# Building a minibinder along the sheet edge of a DUF2147 domain

An exposed β-strand poses an awkward chemical problem. Its backbone offers hydrogen bonds, but water already satisfies them, so a binder must replace that water while accommodating the greasy and charged side chains nearby. Here the target is a DUF2147 domain-containing protein from Alphaproteobacteria, and the binder has 82 residues. All structures and outcomes come from computational prediction, so real binding may differ.

Target: MTRFLSWAAALGLAALTAAPALAASASPVGSWEVTTGEARYKITACGDNGELCAKLIWLRDDQRTEQNLAVLNKYVVRGAEQTTANEWQGNVLFDGKAYEGRMTLKSTNYMTLKGCSGILCQTYQLTRI

Starting binder: DLPLKVEEGGMSREFDEEKLEGFLEKVSKFKSREEVKEFFKELTEKSIEDFSKFPGAKKSAKLIKELLENLKEYVLREQFGN

The two are predicted to dock like this:
Amino acid sequence: MTRFLSWAAALGLAALTAAPALAASASPVGSWEVTTGEARYKITACGDNGELCAKLIWLRDDQRTEQNLAVLNKYVVRGAEQTTANEWQGNVLFDGKAYEGRMTLKSTNYMTLKGCSGILCQTYQLTRI
Amino acid sequence: DLPLKVEEGGMSREFDEEKLEGFLEKVSKFKSREEVKEFFKELTEKSIEDFSKFPGAKKSAKLIKELLENLKEYVLREQFGN
């Protein structure tokens, strides 16, 4: 009777080999949509040290204002540098104004994009598409 | 007492806490309610303009107004009382 419990414990150790593969799959690279459905972004590697760029690639019809169209198909984050295992920081220069940008990968399919100017920050929540 | 974050749907607005202390020290030097109110009026207008360049500008403007109105009321209360 007690010998079956020992065997089951040994088989449980085989599950430990799967954990490294899950960590290796986490990357912001790819296409993303804000959870409100208003906009989509494409994130690419754009430097030699894991830097990331983000481009606005699509706007929902009600978001196609003159101001937003001026940014469509342009980078909103350029050369964000990795600061932690799941966080990248960079600057966005748009129309002569610098914004502090931050991308944070919360899970394989969920991230936040944060932009700051002065004492105010704005955070978008995004899901992978 | 001072909400540091407001949110609606998939968007949030928050203070940059690293910069907030220096900001509060700067505004503490105003001598009247009117100076504080005018400063926050101009700050709100500029902040809305700065963030109007990104998707969700209407929701963004609403949240900026809410967050900065809370901060203004906090400053007025702390410096001039009830």

Each design edits the working design, meaning the best so far, and is compared with it.

## The loop after helix 2 and the paired strand

The first edit is P55G. The binder's loop proline rests against target A39 and L59, and its backbone hydrogen-bonds to target Y124. The predicted effect on binding is a reduction. Glycine keeps the hydrogen bond but loses the nonpolar contacts, and probably loosens the loop too.

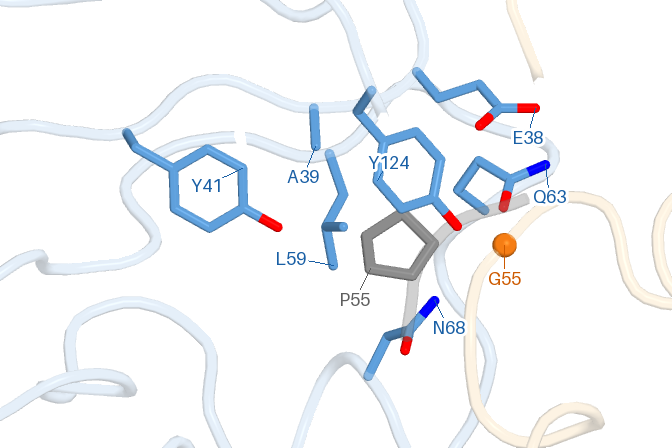
P55G near target A39, L59 and Y124, with the old side chain gray, the new one orange and target residues blue. These views use one predicted model apiece and draw its polar contacts as dashes; the text counts only contacts that most of the models share.

Next come M11Q and Q79I. Binder M11, on strand 2, lies against target Q122 and Y124, while Q79 in helix 3 has no stable contact. Between this variant and the working design, the model favors neither. Q11 still touches target Y124 and I79 stays clear, so methionine seems dispensable. The starting sequence stays.

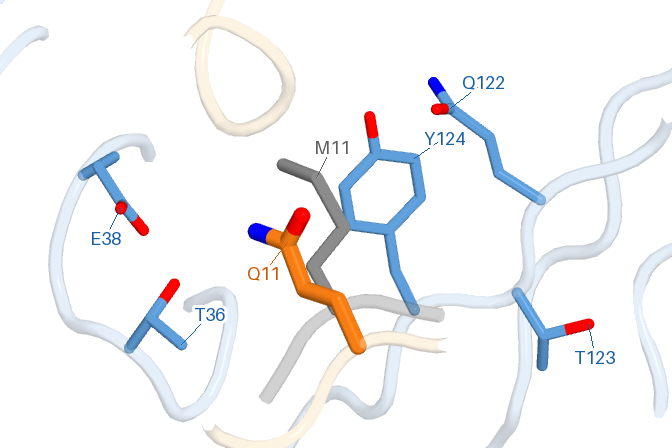
M11Q beside target Q122, T123 and Y124.

S52E, F54M and G56A arrive together. Binder S52 grazes target Q67 and N68, F54 contacts target Y99, and the G56 backbone bonds to target Q63. The set appears inconsequential for predicted binding and is not kept. M54 reaches target F94, Y99 and Y124, and E52 makes a backbone bond to target Q67. However, the Q63 bond goes and binder P55 leaves target A39 and L59, so gains may cancel losses.

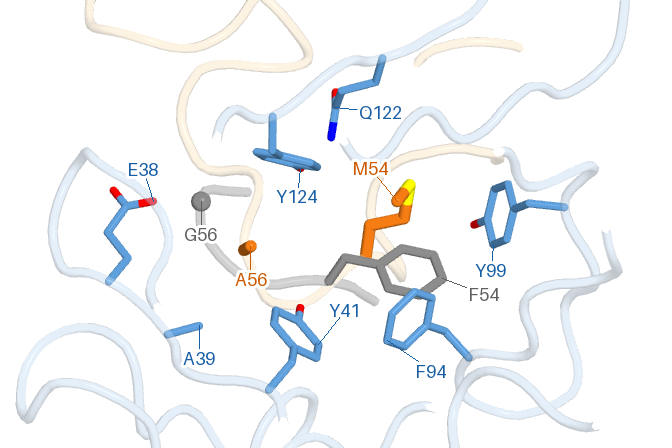
F54M and G56A among target A39, F94, Y99 and Y124.

E14R reverses a charge on strand 2, where binder E14 forms a salt bridge with target K114 and pairs its backbone with target C121. The expected effect is weaker binding. The backbone pairing survives but the bridge does not, and a cation beside lysine is a likely liability.

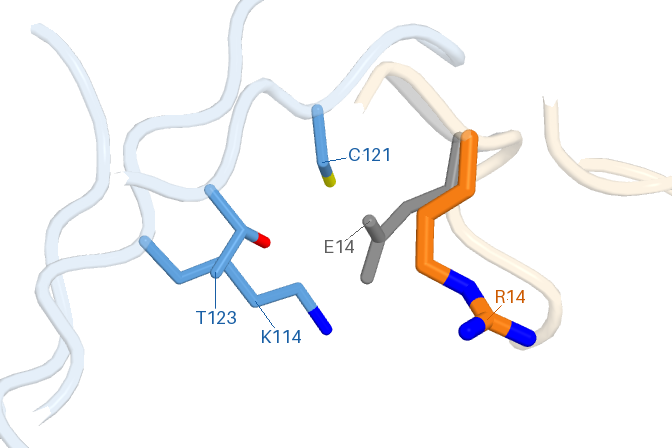
E14R next to target K114, C121 and T123.

D16H edits the loop after that strand. Binder D16 touches target I119 and C121 and makes a backbone bond to I119, but sits near the like-charged target E100. Of the two designs, the better predicted binder is the variant, which becomes the working design. H16 keeps those contacts, hydrogen-bonds to target E100 and reaches target C116. Trading repulsion for a hydrogen bond plausibly explains the gain.

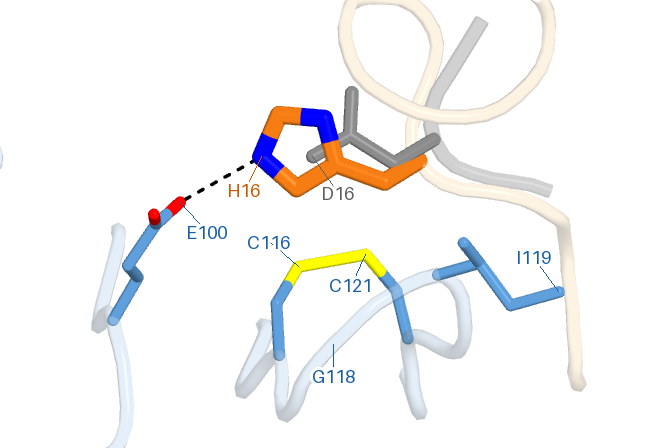
D16H with target E100, C116, I119 and C121.

## Side chains flanking the strand

F54S removes a binder ring that now lies against target V76 and Y99. The edit appears neutral for modelled binding and is dropped. Serine hydrogen-bonds to target Q122 and, through its backbone, to target N68. These polar contacts may compensate for the lost ring.

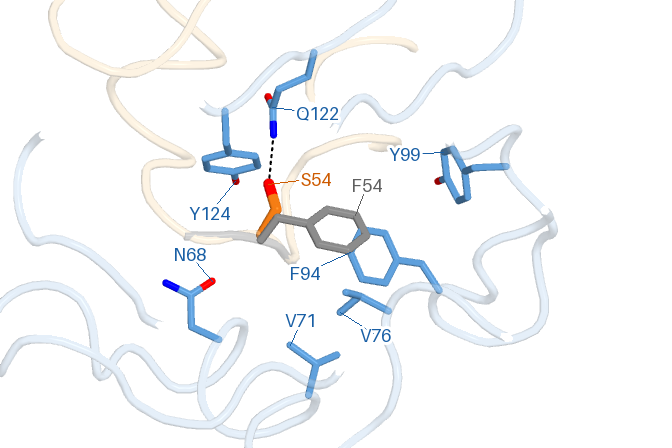
F54S near target N68, V76, Y99 and Q122.

F23W enlarges a helix 1 residue that meets target I119. The computed effect on binding is neutral, so phenylalanine stays. Tryptophan finds no additional partner, and binder I64 loses touch with target L120. The extra bulk seems to buy nothing.

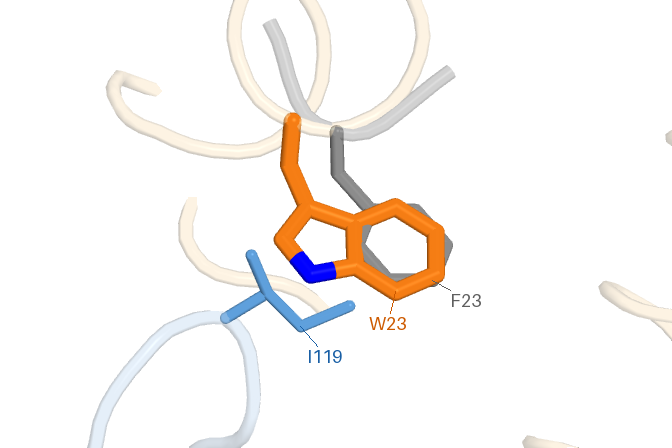
F23W beside target I119.

M11N is paired with K19S. Binder M11 contacts target Q122 and Y124, and K19 in helix 1 bridges to target E100. Here the working design is the better predicted binder. N11 retains only target Y124, S19 exchanges the bridge for contact with target I119, and binder G10 loses its backbone bond to target Q125. A frayed strand or the missing charge could be responsible.

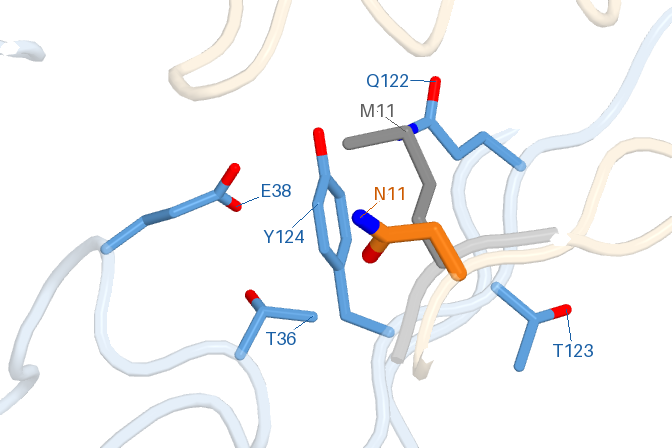
M11N near target Q122 and Y124.

## The approach to helix 3

G56S adds a small side chain to a binder glycine whose backbone bonds to target Q63. It appears beneficial to predicted binding and is carried forward. Serine makes the same bond, so the contacts do not explain the gain. It might restrain the loop, although the earlier set containing alanine here gave no benefit.

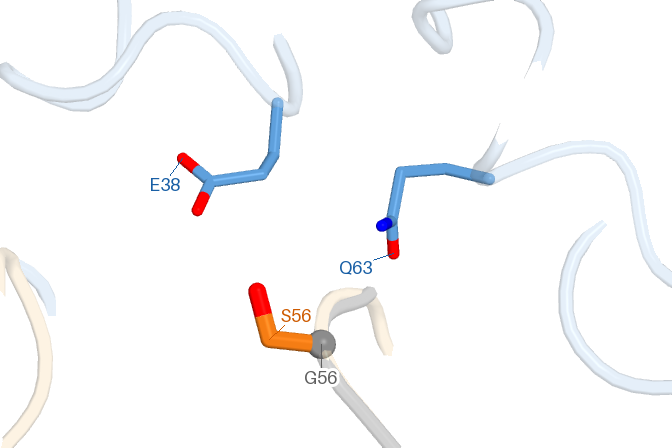
G56S with target E38 and Q63.

K53E and P55Y follow. Binder K53, in helix 2, touches target D95, while P55 nestles against target A39, L56 and L59 and bonds to Y124. Their predicted effect on binding is a reduction. E53 shifts to target F94. Y55 adds a hydrogen bond to target E38 and contact with N68, but binder S56 loses target Q63. The large ring may displace the loop, or the new acid may suit target D95 poorly.

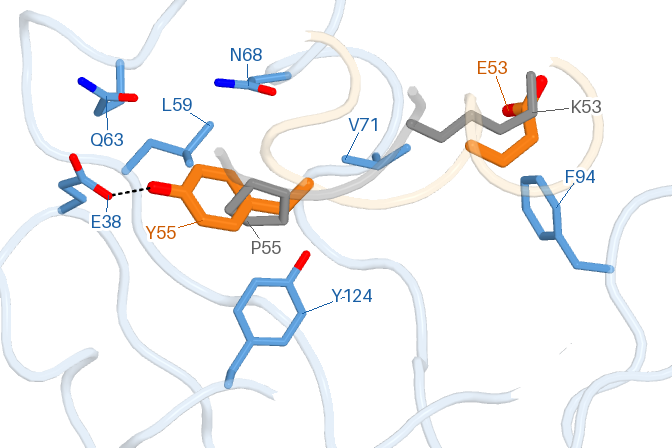
P55Y and K53E among target E38, L59, Q63, N68 and F94.

The next design combines E14D, K19R and A57P. Binder E14 bridges to target K114, touches C121 and hydrogen-bonds to T123. Binder K19 bridges to target E100, and A57 in helix 3 skims target Q63. The working design is expected to bind better. Both salt bridges persist, but the shorter D14 loses the T123 bond, and the binder loop loses target A39, L59 and Q63. Reduced reach and distortion by proline are both plausible causes.

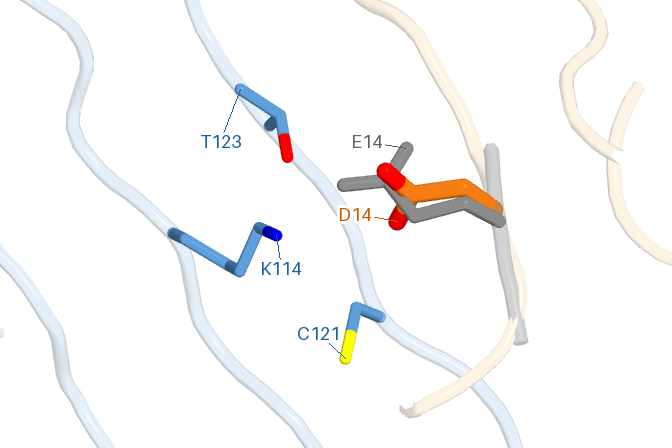
E14D beside target K114, C121 and T123.

## Helix 3 and the charged contacts

N70E changes a binder residue in helix 3 with no lasting target contact. It appears inconsequential for computed binding and is not retained. Glutamate finds no partner either, as expected away from the interface.

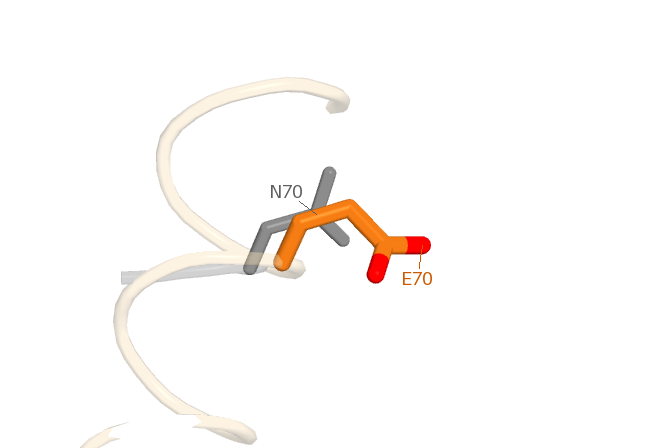
N70E, with no target residue close enough to draw.

F54Y comes with L68P. Binder F54 sits against target V71, V76 and Y99, and binder L68 in helix 3 meets target L120. The predicted effect is a large reduction in binding. The model cannot place this variant reliably, so there are no new contacts to interpret. Proline within a helix is an obvious suspect, since it cannot donate a backbone hydrogen bond, but the tyrosine may contribute.

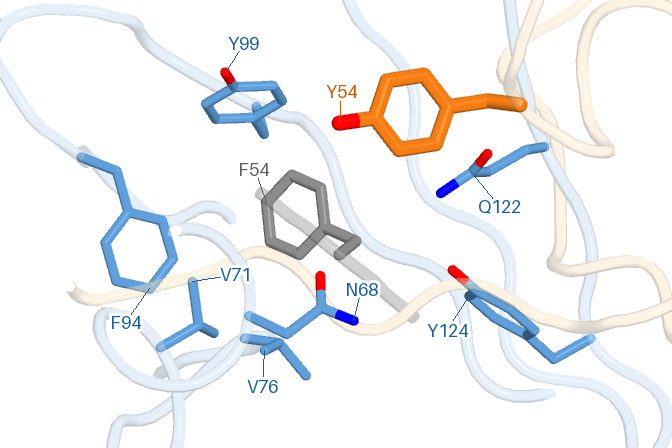
F54Y overlaid on the earlier design's pose, near target V71, V76 and Y99.

E14L and K19H replace the binder's salt-bridge partners for target K114 and E100, respectively. Of the two designs, the working design is the far better predicted binder. L14 keeps its contacts with target C121 but loses K114 and T123, while H19 turns to target G118 and I119. Losing both bridges probably hurts, consistent with E14R, though the blame cannot be apportioned.

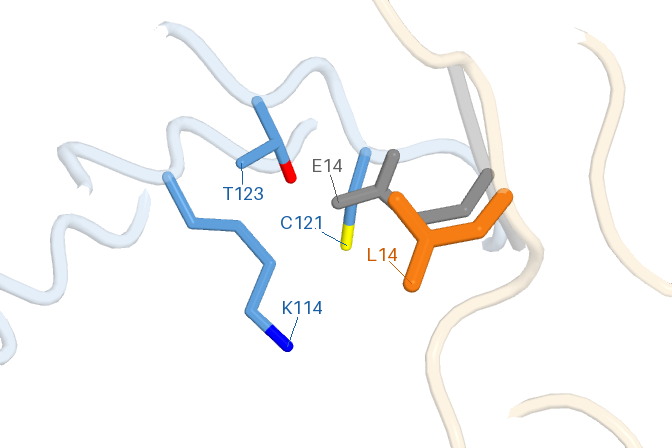
E14L near target K114, C121 and T123.

D50E, F54Y and K59R go in together. Binder D50 in helix 2 bridges to target K97 and has a backbone bond with Y99. Binder F54 touches target V71, V76 and Y99, and binder K59 bridges to target E38. The combination appears strongly detrimental to predicted binding. R59 keeps its bridge, but E50 abandons target K97 for Y99, and Y54 contacts only target F94. The longer acid or the added hydroxyl may fit badly. Both designs with Y54 fare very poorly, but neither tests it alone.

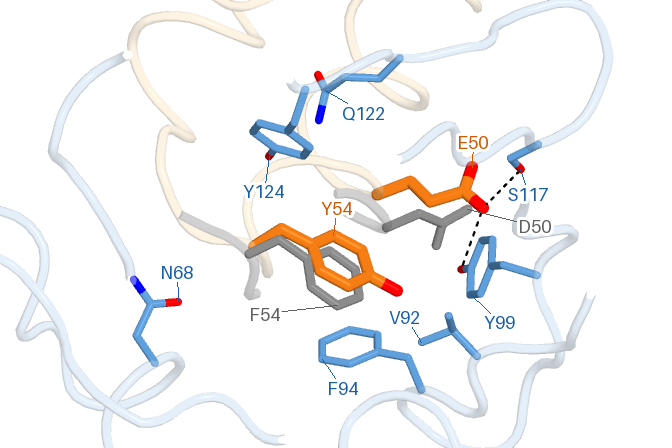
F54Y and D50E among target F94, Y99 and S117.

## The surface around target I119 and L120

F15L shrinks a binder residue on strand 2 that covers target I119 and L120. The modelled effect on binding is a reduction. Leucine only brushes them, suggesting that being hydrophobic is insufficient here without the ring's reach and breadth.

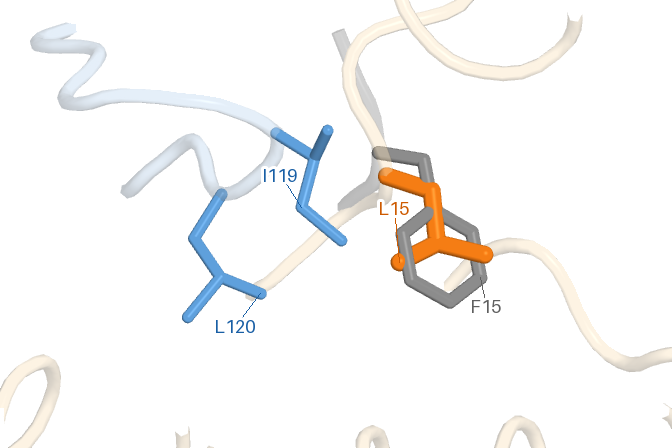
F15L facing target I119 and L120.

R13I, K53R and F54M are next. Binder R13 on strand 2 hydrogen-bonds to target Q122, K53 touches target D95, and F54 lies against target V71, V76 and Y99. The variant is the better predicted binder, and all three edits carry forward. I13 contacts target L120 and Q122, R53 bonds to the target D95 backbone and leans on K97, and M54 meets target F94, Y99 and Y124. Isoleucine suits a strand and flexible methionine suits aromatic neighbors, but no edit earns individual credit.

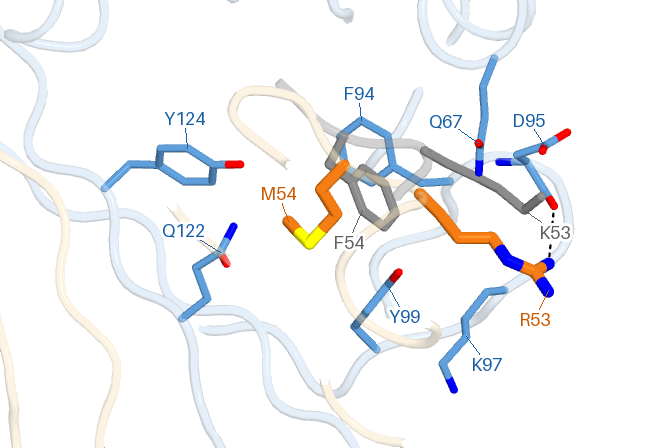
K53R and F54M with target F94, D95, K97, Y99 and Y124.

M11Q returns alongside S47M. Binder M11 rests on target Q122 and Y124, while S47 in helix 2 scarcely reaches target L120. The pair appears beneficial to predicted binding and is kept. Q11 hydrogen-bonds to target Q122 while retaining Y124, M47 settles against target L120, and binder G9 gains a backbone bond to target T36. The earlier neutral design containing M11Q hints that covering L120 matters more, but its background and companion edit differed.

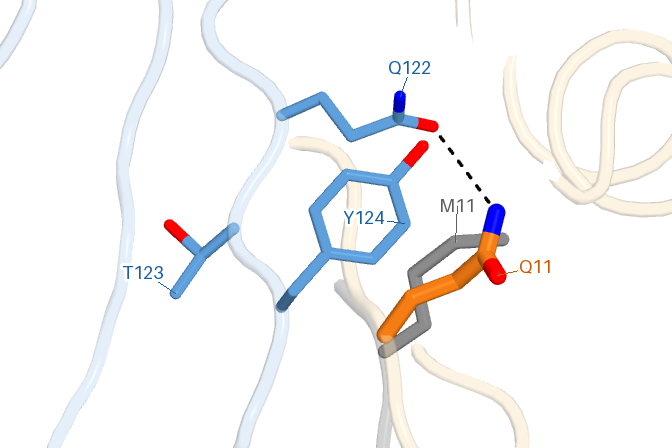
M11Q beside target Q122, T123 and Y124.

## What the target wants

The best design overall carries M11Q, R13I, D16H, S47M, K53R, F54M and G56S. It is predicted to bind far better than the start, with a confidently modelled interface.

Final binder: DLPLKVEEGGQSIEFHEEKLEGFLEKVSKFKSREEVKEFFKELTEKMIEDFSRMPSAKKSAKLIKELLENLKEYVLREQFGN

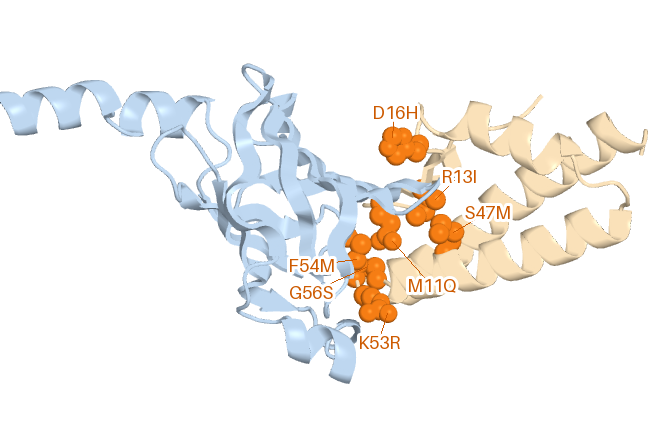
The final complex, with the target pale blue, the binder pale orange and side chains that differ from the start as orange spheres.

The predictions favor backbone pairing of binder positions 10, 12, 14 and 16 with target Q125, T123, C121 and I119. Along that edge, they prefer glutamate at binder 14, facing target K114, and histidine over aspartate at 16, facing target E100. Target I119 and L120 want nonpolar cover, with phenylalanine at binder 15 the best-supported choice and I13, F23, M47, F51, I64 and L68 surrounding them.

At the binder loop, the predictions favor proline at 55 and serine at 56. Position 54 tolerates phenylalanine, serine or methionine. The best design also places binder Q11 by target Q122, D50 and R53 by target K97, and K59 by target E38, though none is tested alone.

The clearest edits to avoid are a positive charge at binder 14, leucine at 15 and glycine at 55. Tyrosine at 54 or 55, proline in helix 3 and replacements of K19 are also suspect, but appear only in combinations.